# Reading mutations in a minibinder against a DUF4861 domain-containing protein

The target is a DUF4861 domain-containing protein.

Target sequence: MKKLFLFVMFIPLMGMAQKNVLNATRVFPKIDKALEFEKALMAHAKKYHKGDWTWRVYEIQSGPDFGGYHITEGPTSWEALDSRGNLGVEHNNDWNKEVAIYLTDRGSSFYFDYNDSLSTVKLSDWADKILINHMYAKPGMIGNVTELASKLKKVWVEGSESVAVYQANSSGAPQIITATRLKNGLKELAPGYKKPLPERYNAIYGAGSWDRFLEDYAKCVESRWSEIITYRADLSSK

Starting binder sequence: NEQAKRRVMYDLLKLAREAKARVANGEKITPAQYALKDRLIGEIRELFGPEFAAEMDGVFQEIAAKQ

Computed backbone of the complex, before any changes:
């Protein structure tokens, strides 16, 4: 057996660790400049955002940020972010001069760490419609909210649900974020599409378990809200 | 009304993308899509004025010209 085959077998494993960080930036174009914005965004994303700085662009379909664009950058690492800078003067000028001119002052920026151990996502389960749920922890309670998410994971596995779980500790109030891929589209949100969560939870953990979950939830979760986002491959860097 | 403007622009841009995708696949824009376009353009005329409505209708007509 050639030494080259053994060497090649080990290289891929060295490159896959440590890239769990995403930035999510939300931007809101001037309403009558949405077409110009999308054209400029598409060109900017495809030219400048590759590798650790890859963009996935989503439109926000519901909730308080409806009509905005949710742009994720990554996956990357906290170490790589120390060296990111402005991605060079050409990138920075293109953003400021060609894209940002179509934006309002409204926006936000958040950093999230992907949590593989809590997640059930599979590549085969990709869907353009995603339900995002934001669970904000009370002070000191992020570990407790994480434990609640770990209990929900078994429900997701049993239901063959594709859920990505993220934690945000450096972007406002601490939160656990779930991103559920709606494999069959928005109809998955209809009442009766699947058994209610309380019934599914009790089927796994026993009668009365959902009531205990709600008691624990009330002690550690400050607030929550949800939204639907839709992936825009045409505006994304890939 | 800013929310109404945002909703109608969202709906029109979505329709334009769907129509463009159908044409790219060798399909024709459906009568239902033309009817929806006419309704949305009417709403845009009321909310943004006739000049912007004509501009947006032109975007859709460019898509239709390629079918």
């Amino acid at each position: 057996m050639k030494k080259l085959f053994l060497f090649v077998m080990f290289i891929p494993l060295m490159g896959m660790a440590q890239k769990n960080v995403l930035n999510a930036t939300r931007v809101f174009p001037k309403i009558d400049k949405a077409l110009e914005f999308e054209k400029a965004l598409m060109a900017h994303a495809k030219k400048y955002h590759k590798g650790d700085w890859t963009w996935r662009v989503y439109e926000i379909q519901s909730g308080p940020d409806f009509g905005g664009y949710h742009i994720t950058e990554g996956p990357t690492s906290w170490e790589a972010l120390d060296s990111r800078g402005n991605l060079g003067v050409e990138h920075n000028n293109d953003w400021n001069k060609e894209v940002a001119i179509y934006l309002t002052d409204r926006g936000s920026s958040f950093y999230f760490d992907y949590n593989d151990s809590l997640s059930t996502v599979k590549l085969s389960d990709w869907a353009d419609k995603i339900l995002i749920n934001h669970m904000y922890a009370k002070p000191g309670m992020i570990g407790n909210v994480t434990e609640l998410a770990s209990k929900l994971k078994k429900v997701w596995v049993e239901g063959s649900e594709s859920v990505a779980v993220y934690q945000a500790n450096s972007s406002g109030a601490p939160q656990i974020i779930t991103a559920t891929r709606l494999k069959n589209g928005l109809k998955e949100l209809a009442p009766g599409y699947k058994k209610p969560l309380p019934e599914r939870y009790n089927a796994i953990y026993g009668a009365g378990s959902w009531d205990r979950f709600l008691e624990d939830y009330a002690k550690c979760v400050e607030s929550r809200w949800s939204e639907i986002i839709t992936y825009r491959a045409d505006l994304s860097s890939k | 009304n800013e929310q109404a403007k945002r909703r109608v622009m969202y709906d029109l841009l979505k329709l334009a993308r769907e129509a463009k995708a159908r044409v790219a696949n060798g399909e024709k824009i459906t009568p239902a899509q033309y009817a929806l376009k006419d309704r949305l353009i009417g709403e845009i005329r009321e909310l943004f004025g006739p000049e912007f409505a004509a501009e947006m209708d032109g975007v859709f007509q460019e898509i239709a010209a390629k079918q």

All structures and binding outcomes here are computed predictions, and none is an experimental measurement.

## 1. R6L

Problem: In the parent sequence, meaning the best binder so far, R6 of helix 1 rests against target I31, F66 and G67, near the target's like-charged R106. How does binding shift, if at all, with R6L?

Solution: Predicted binding shifts sharply downward, and the mutant cannot be placed reliably on the target. Leucine looks suited to this nonpolar patch, but the starting interface may depend on arginine's reach or polar end.

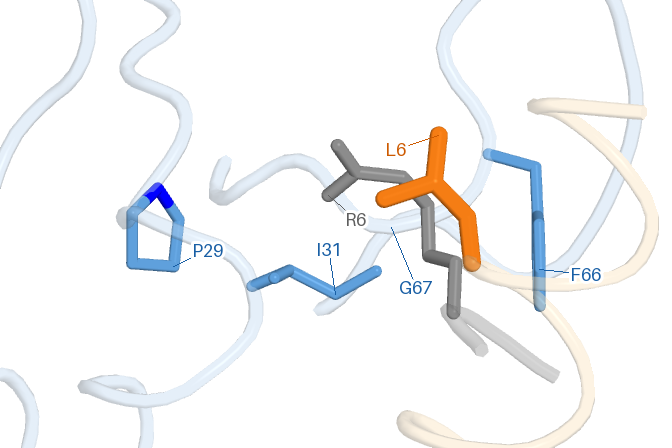
R6L is shown with target P29, I31, F66 and G67, with the old side chain in gray, the new one in orange and target residues in blue. The close-ups each come from a single predicted structure, whose polar contacts are dashed; the description keeps to bonds found in a majority of the models.

## 2. R6Q and Q61K

Problem: R6Q replaces the same arginine beside target I31, F66 and G67, while Q61K changes a binder residue in helix 3 with no steady target contact. Does the pair compromise binding?

Solution: Yes, predicted binding is severely compromised, and no dependable bound arrangement emerges. Glutamine may be a poor substitute for arginine here, but the two mutations' effects cannot be separated.

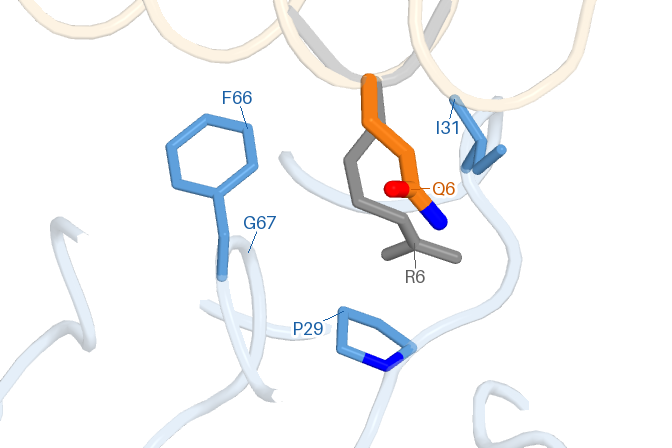
R6Q is overlaid on the parent's pose, beside target P29, I31, F66 and G67.

## 3. R6N and Y34R

Problem: R6N shortens the side chain facing target I31, F66 and G67, and Y34R alters a position in binder helix 2 that has no lasting target partner. The claim is that this mutant binds better than the parent sequence. Agree or disagree?

Solution: Disagree; it is predicted to bind far worse, and its position on the target is uncertain. Asparagine may cover too little of the patch, though Y34R could also disturb the binder's fold.

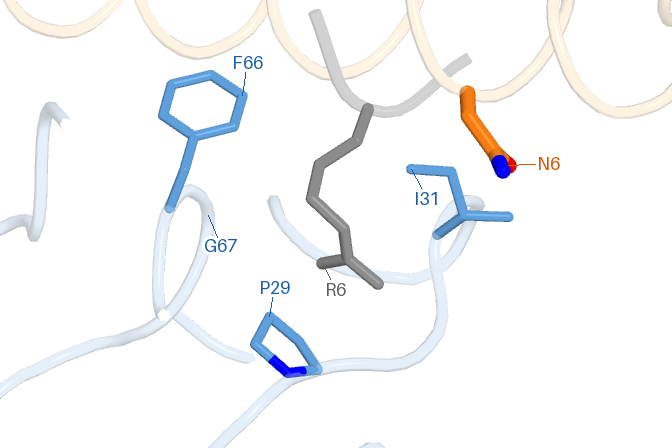
R6N appears with target P29, I31, F66 and G67.

## 4. R6Y and L13F

Problem: Binder R6 touches target I31, F66 and G67, and binder L13 touches target L35. Should a mutant making both positions aromatic, R6Y with L13F, be a priority?

Solution: No, set it aside; modelled binding falls steeply, leaving no trustworthy complex to inspect. Either ring might crowd the face of helix 1, so neither takes the blame alone.

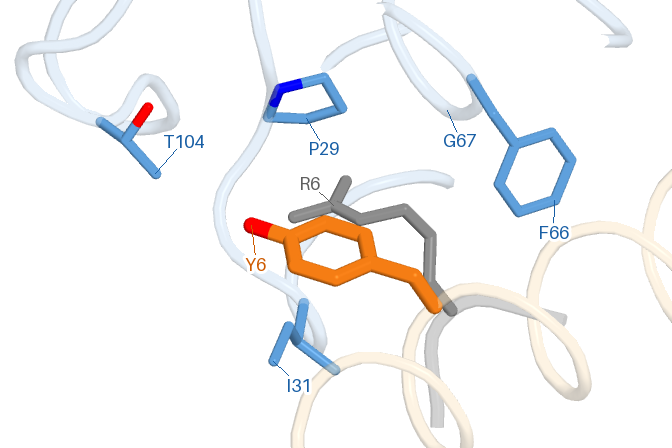
R6Y is drawn among target P29, I31, F66, G67 and T104.

## 5. R17W

Problem: Binder R17, on helix 1, forms a salt bridge with target E59 but also lies against the positively charged target R232. Would R17W hurt how the binder sticks?

Solution: Yes, it is predicted to hurt badly, and no convincing docked structure results. Tryptophan removes the like-charge pairing but cannot form the salt bridge, which suggests that the attraction to E59 matters more, or that the ring does not fit.

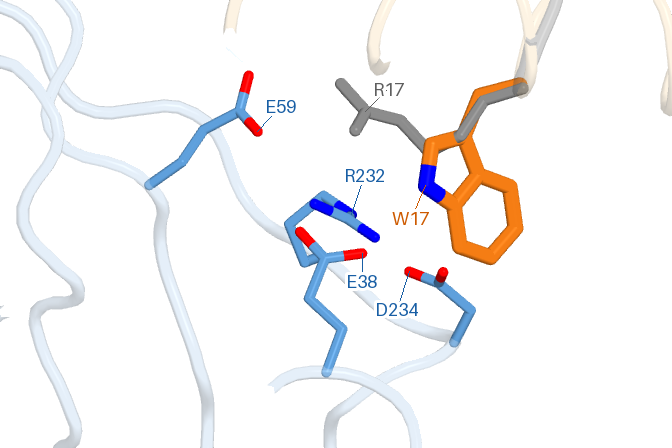
R17W is superimposed on the parent's pose, near target E38, E59, R232 and D234.

## 6. K5V

Problem: Binder K5, early in helix 1, leans on target I31. What is the binding verdict on K5V?

Solution: Unfavorable: predicted binding is much weaker, and the mutant's placement is unresolved. Valine may be too short to replace lysine's hydrocarbon stem against I31, and its branching near the backbone suits helices poorly.

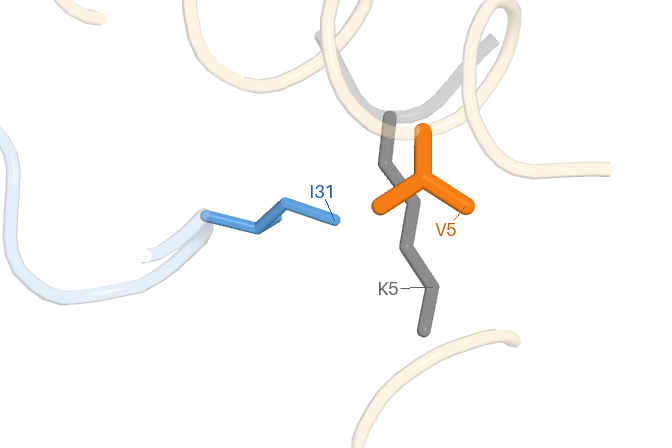
K5V is shown next to target I31.

## 7. Y10K

Problem: Binder Y10, midway along helix 1, lies against target E59 and F66 and hydrogen bonds to E59. Which way, if any, does Y10K shift binding?

Solution: It shifts far downward in the prediction, with no reliable bound geometry. Lysine could in principle pair with E59, but that apparently cannot make up for losing an aromatic ring beside F66.

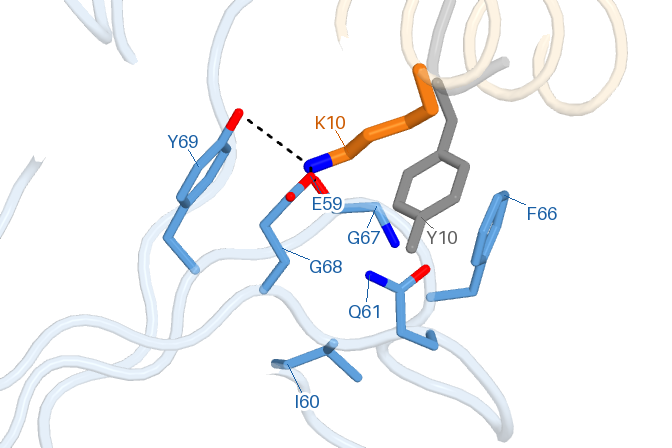
Y10K is shown with target residues including E59, Q61, F66 and Y69.

## 8. R7K

Problem: Binder R7, on helix 1, contacts target F66. Does R7K, which keeps the positive charge, compromise binding?

Solution: Yes, the predicted loss is large, and the binder finds no well-defined seat. Charge alone seems insufficient. Arginine's flat guanidinium group may lie against the F66 ring in a way that lysine's amine cannot. The starting binder remains the parent sequence.

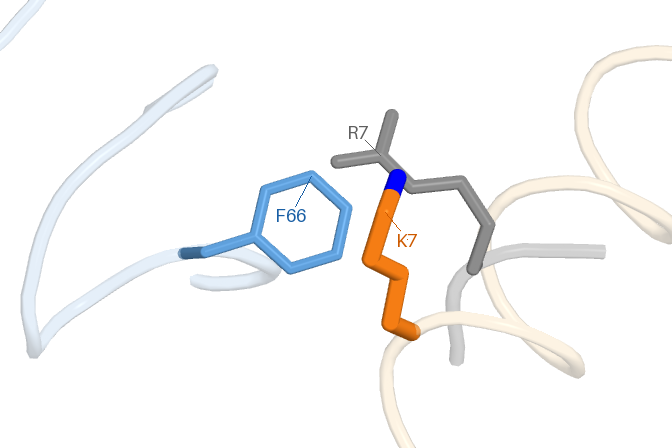
R7K appears beside target F66.

## 9. R6H and L13K

Problem: R6H changes the binder residue against target I31, F66 and G67, while L13K puts a charge where leucine touches target L35. The claim is that this mutant outperforms the parent sequence. Agree or disagree?

Solution: Agree; it is predicted to bind better, and both mutations are carried forward. Binder H6 keeps the same packing partners without placing a like charge near target R106. Binder K13 still touches target L35 and adds salt bridges to target E38 and E59 and a hydrogen bond to target Y69. Binder Y10 loses its hydrogen bond to E59 and now meets target Q61.

Lysine plausibly suits this site because its stem covers nonpolar surface while its tip reaches the acids. This mutant alone, however, cannot divide the credit between the mutations.

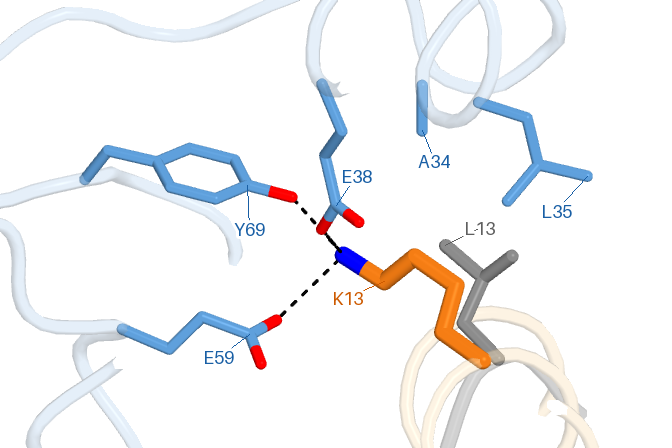
L13K is drawn with target A34, L35, E38, E59 and Y69.

## 10. Y10I

Problem: In the new parent sequence, Y10 rests on target E59, Q61 and F66 and hydrogen bonds to that glutamine. Should Y10I be a priority when choosing binders to make?

Solution: No; expected binding drops greatly, and the complex is too uncertain to assign contacts. Isoleucine is hydrophobic, but its short, branched shape probably cannot cover the surface that a flat ring spans.

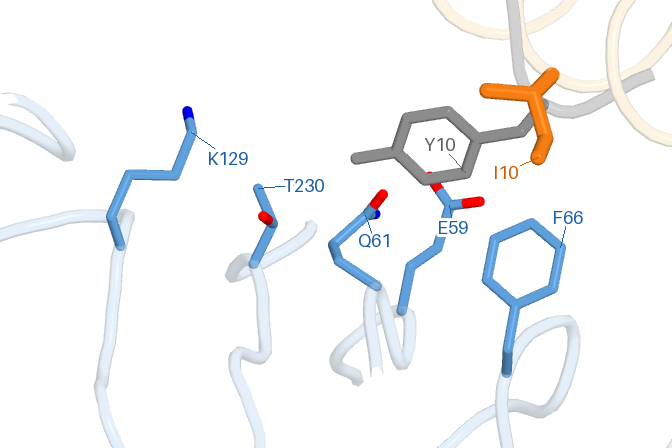
Y10I is shown among target E59, Q61, F66, K129 and T230.

## 11. V59K

Problem: Binder V59 reaches from helix 3 to target L35. Would V59K hurt the binder's hold?

Solution: Yes, it is predicted to hurt, so valine stays. Binder K59 still touches L35, but binder M9 loses its contact with target I31. A charge beside the nonpolar L35 may be costly and may nudge the neighboring packing out of place.

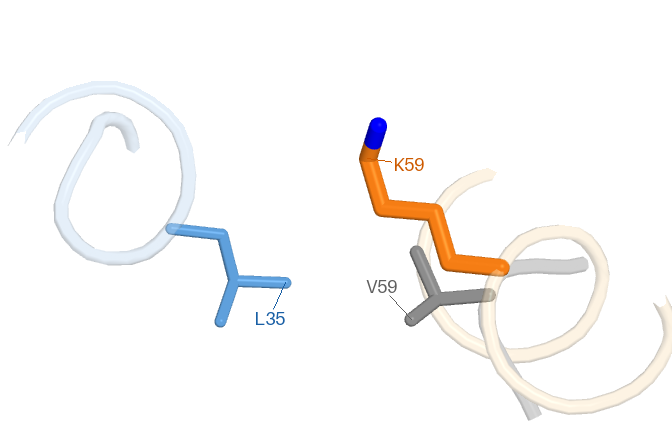
V59K appears next to target L35.

## 12. Y10F

Problem: Binder Y10 contacts target E59, Q61 and F66, with a hydrogen bond to the glutamine. What is the verdict on Y10F, which removes only the hydroxyl?

Solution: Indifferent: predicted binding shows no real change, and the parent sequence is kept. Binder F10 retains the same packing partners, although the hydrogen bond goes and binder M9 leaves target I31. Set beside the lysine and isoleucine mutants, this suggests that the ring matters much more than the hydroxyl.

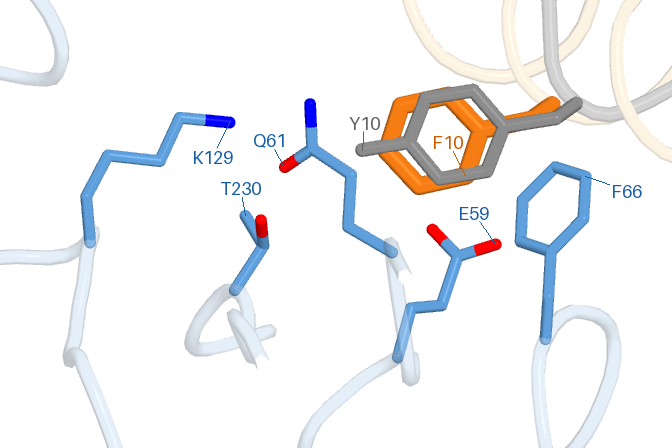
Y10F is drawn with target E59, Q61, F66, K129 and T230.

## 13. H6L

Problem: Binder H6 sits against target I31, F66 and G67. How does binding shift, if at all, with H6L?

Solution: Predicted binding shifts upward, and this mutant becomes the parent sequence. Binder L6 gives up G67 but keeps I31 and F66, whose nonpolar side chains probably suit leucine better than the more polar histidine.

The same leucine fares very badly in mutant 1, which differs from this one only in having L13 instead of K13. That comparison isolates a predicted benefit of binder K13. Its salt bridges may anchor helix 1 well enough that position 6 no longer needs arginine.

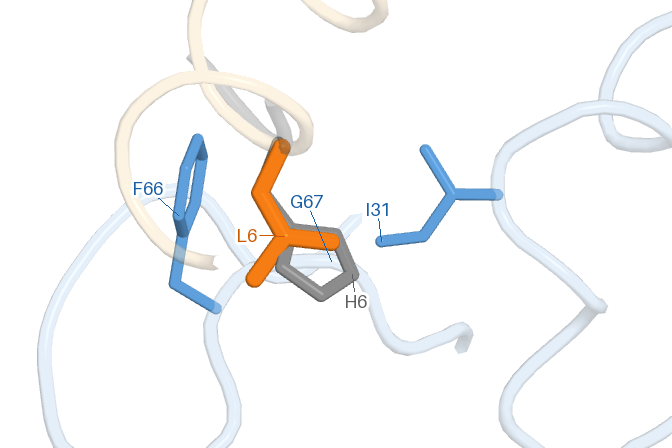
H6L is shown beside target I31, F66 and G67.

## 14. R7Y

Problem: Binder R7 still lies against target F66. Does R7Y, which offers that phenylalanine an aromatic partner, compromise binding?

Solution: Yes, modelled binding is compromised, and R7 is retained. Binder Y7 also touches F66, so the contacts do not explain the loss. Since lysine also fares poorly here, the site may favor arginine's combination of reach, flat shape and positive charge.

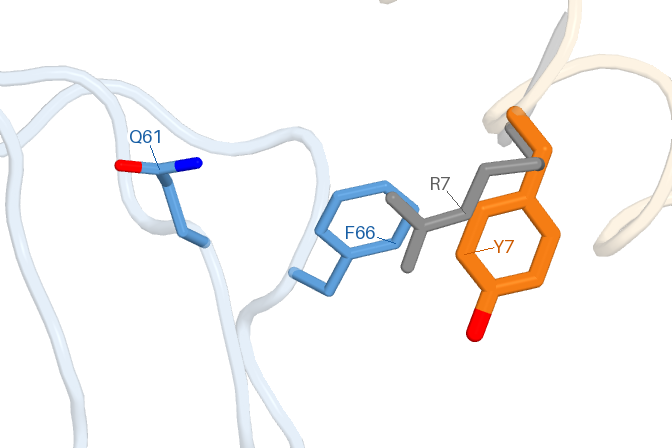
R7Y appears with target Q61 and F66.

## 15. A16L

Problem: Binder A16, on helix 1, makes no consistent contact with the target. The claim is that A16L gives a better binder than the parent sequence. Agree or disagree?

Solution: Agree; it is predicted to bind better, and A16L joins the parent sequence. Binder L16 reaches target L35, alongside binder K13, M56 and V59. The larger side chain likely fills space that alanine leaves open, burying more nonpolar surface while still favoring a helix.

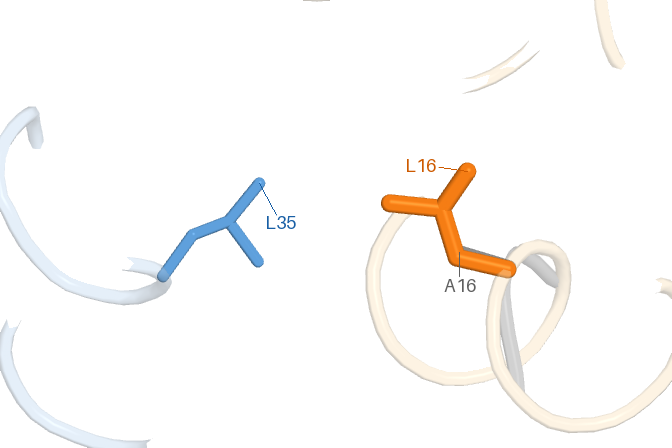
A16L is drawn beside target L35.

## 16. Y10F

Problem: With L16 in place, binder Y10 still meets target E59, Q61 and F66 and hydrogen bonds to the glutamine. Should Y10F be a priority in this setting?

Solution: There is no particular reason to favor it; predicted binding is about the same, and tyrosine stays. Binder F10 preserves the packing without the hydrogen bond, again pointing to the ring as the useful part.

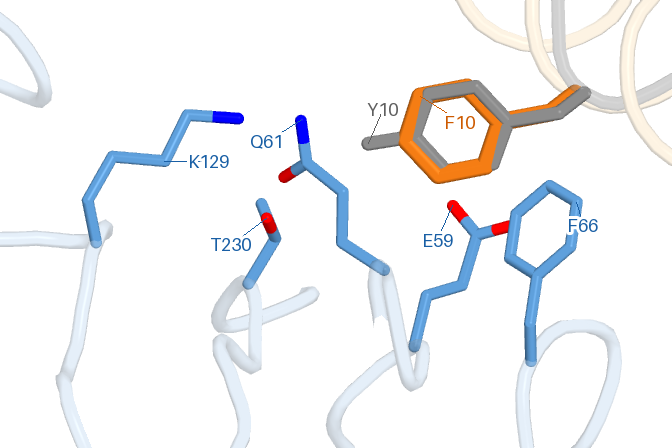
Y10F is shown among target E59, Q61, F66, K129 and T230.

## What the target wants from a binder

The best design overall carries R6L, L13K and A16L, and is predicted to bind far better than the start, with a confidently modelled interface.

Final binder sequence: NEQAKLRVMYDLKKLLREAKARVANGEKITPAQYALKDRLIGEIRELFGPEFAAEMDGVFQEIAAKQ

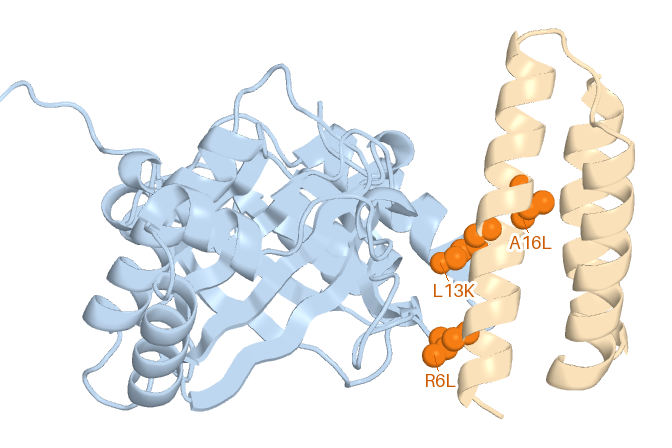
The whole final complex shows the target in pale blue and the binder in pale orange, with side chains that differ from the start as orange spheres.

The predictions favor an interface carried mainly by binder helix 1, with long, positive side chains facing the target's acids. Binder K13 pairs with target E38 and E59, and binder R17 also pairs with E59. Beside target F66, they favor arginine at binder position 7 and an aromatic ring, tyrosine or phenylalanine, at position 10.

The target's exposed nonpolar side chains appear to want hydrocarbon cover. Target I31 is met by binder K5, L6, M9 and F48, with leucine at position 6 favored only once K13 is present. Target L35 is met by binder K13, L16, M56 and V59, with leucine preferred to alanine at position 16.

The predictions argue against removing the ring at binder position 10, replacing R7 with lysine or tyrosine, or placing valine at 5, tryptophan at 17 or lysine at 59. Overall, they favor positive charge where it can reach an acidic partner, and close nonpolar packing around target I31 and L35.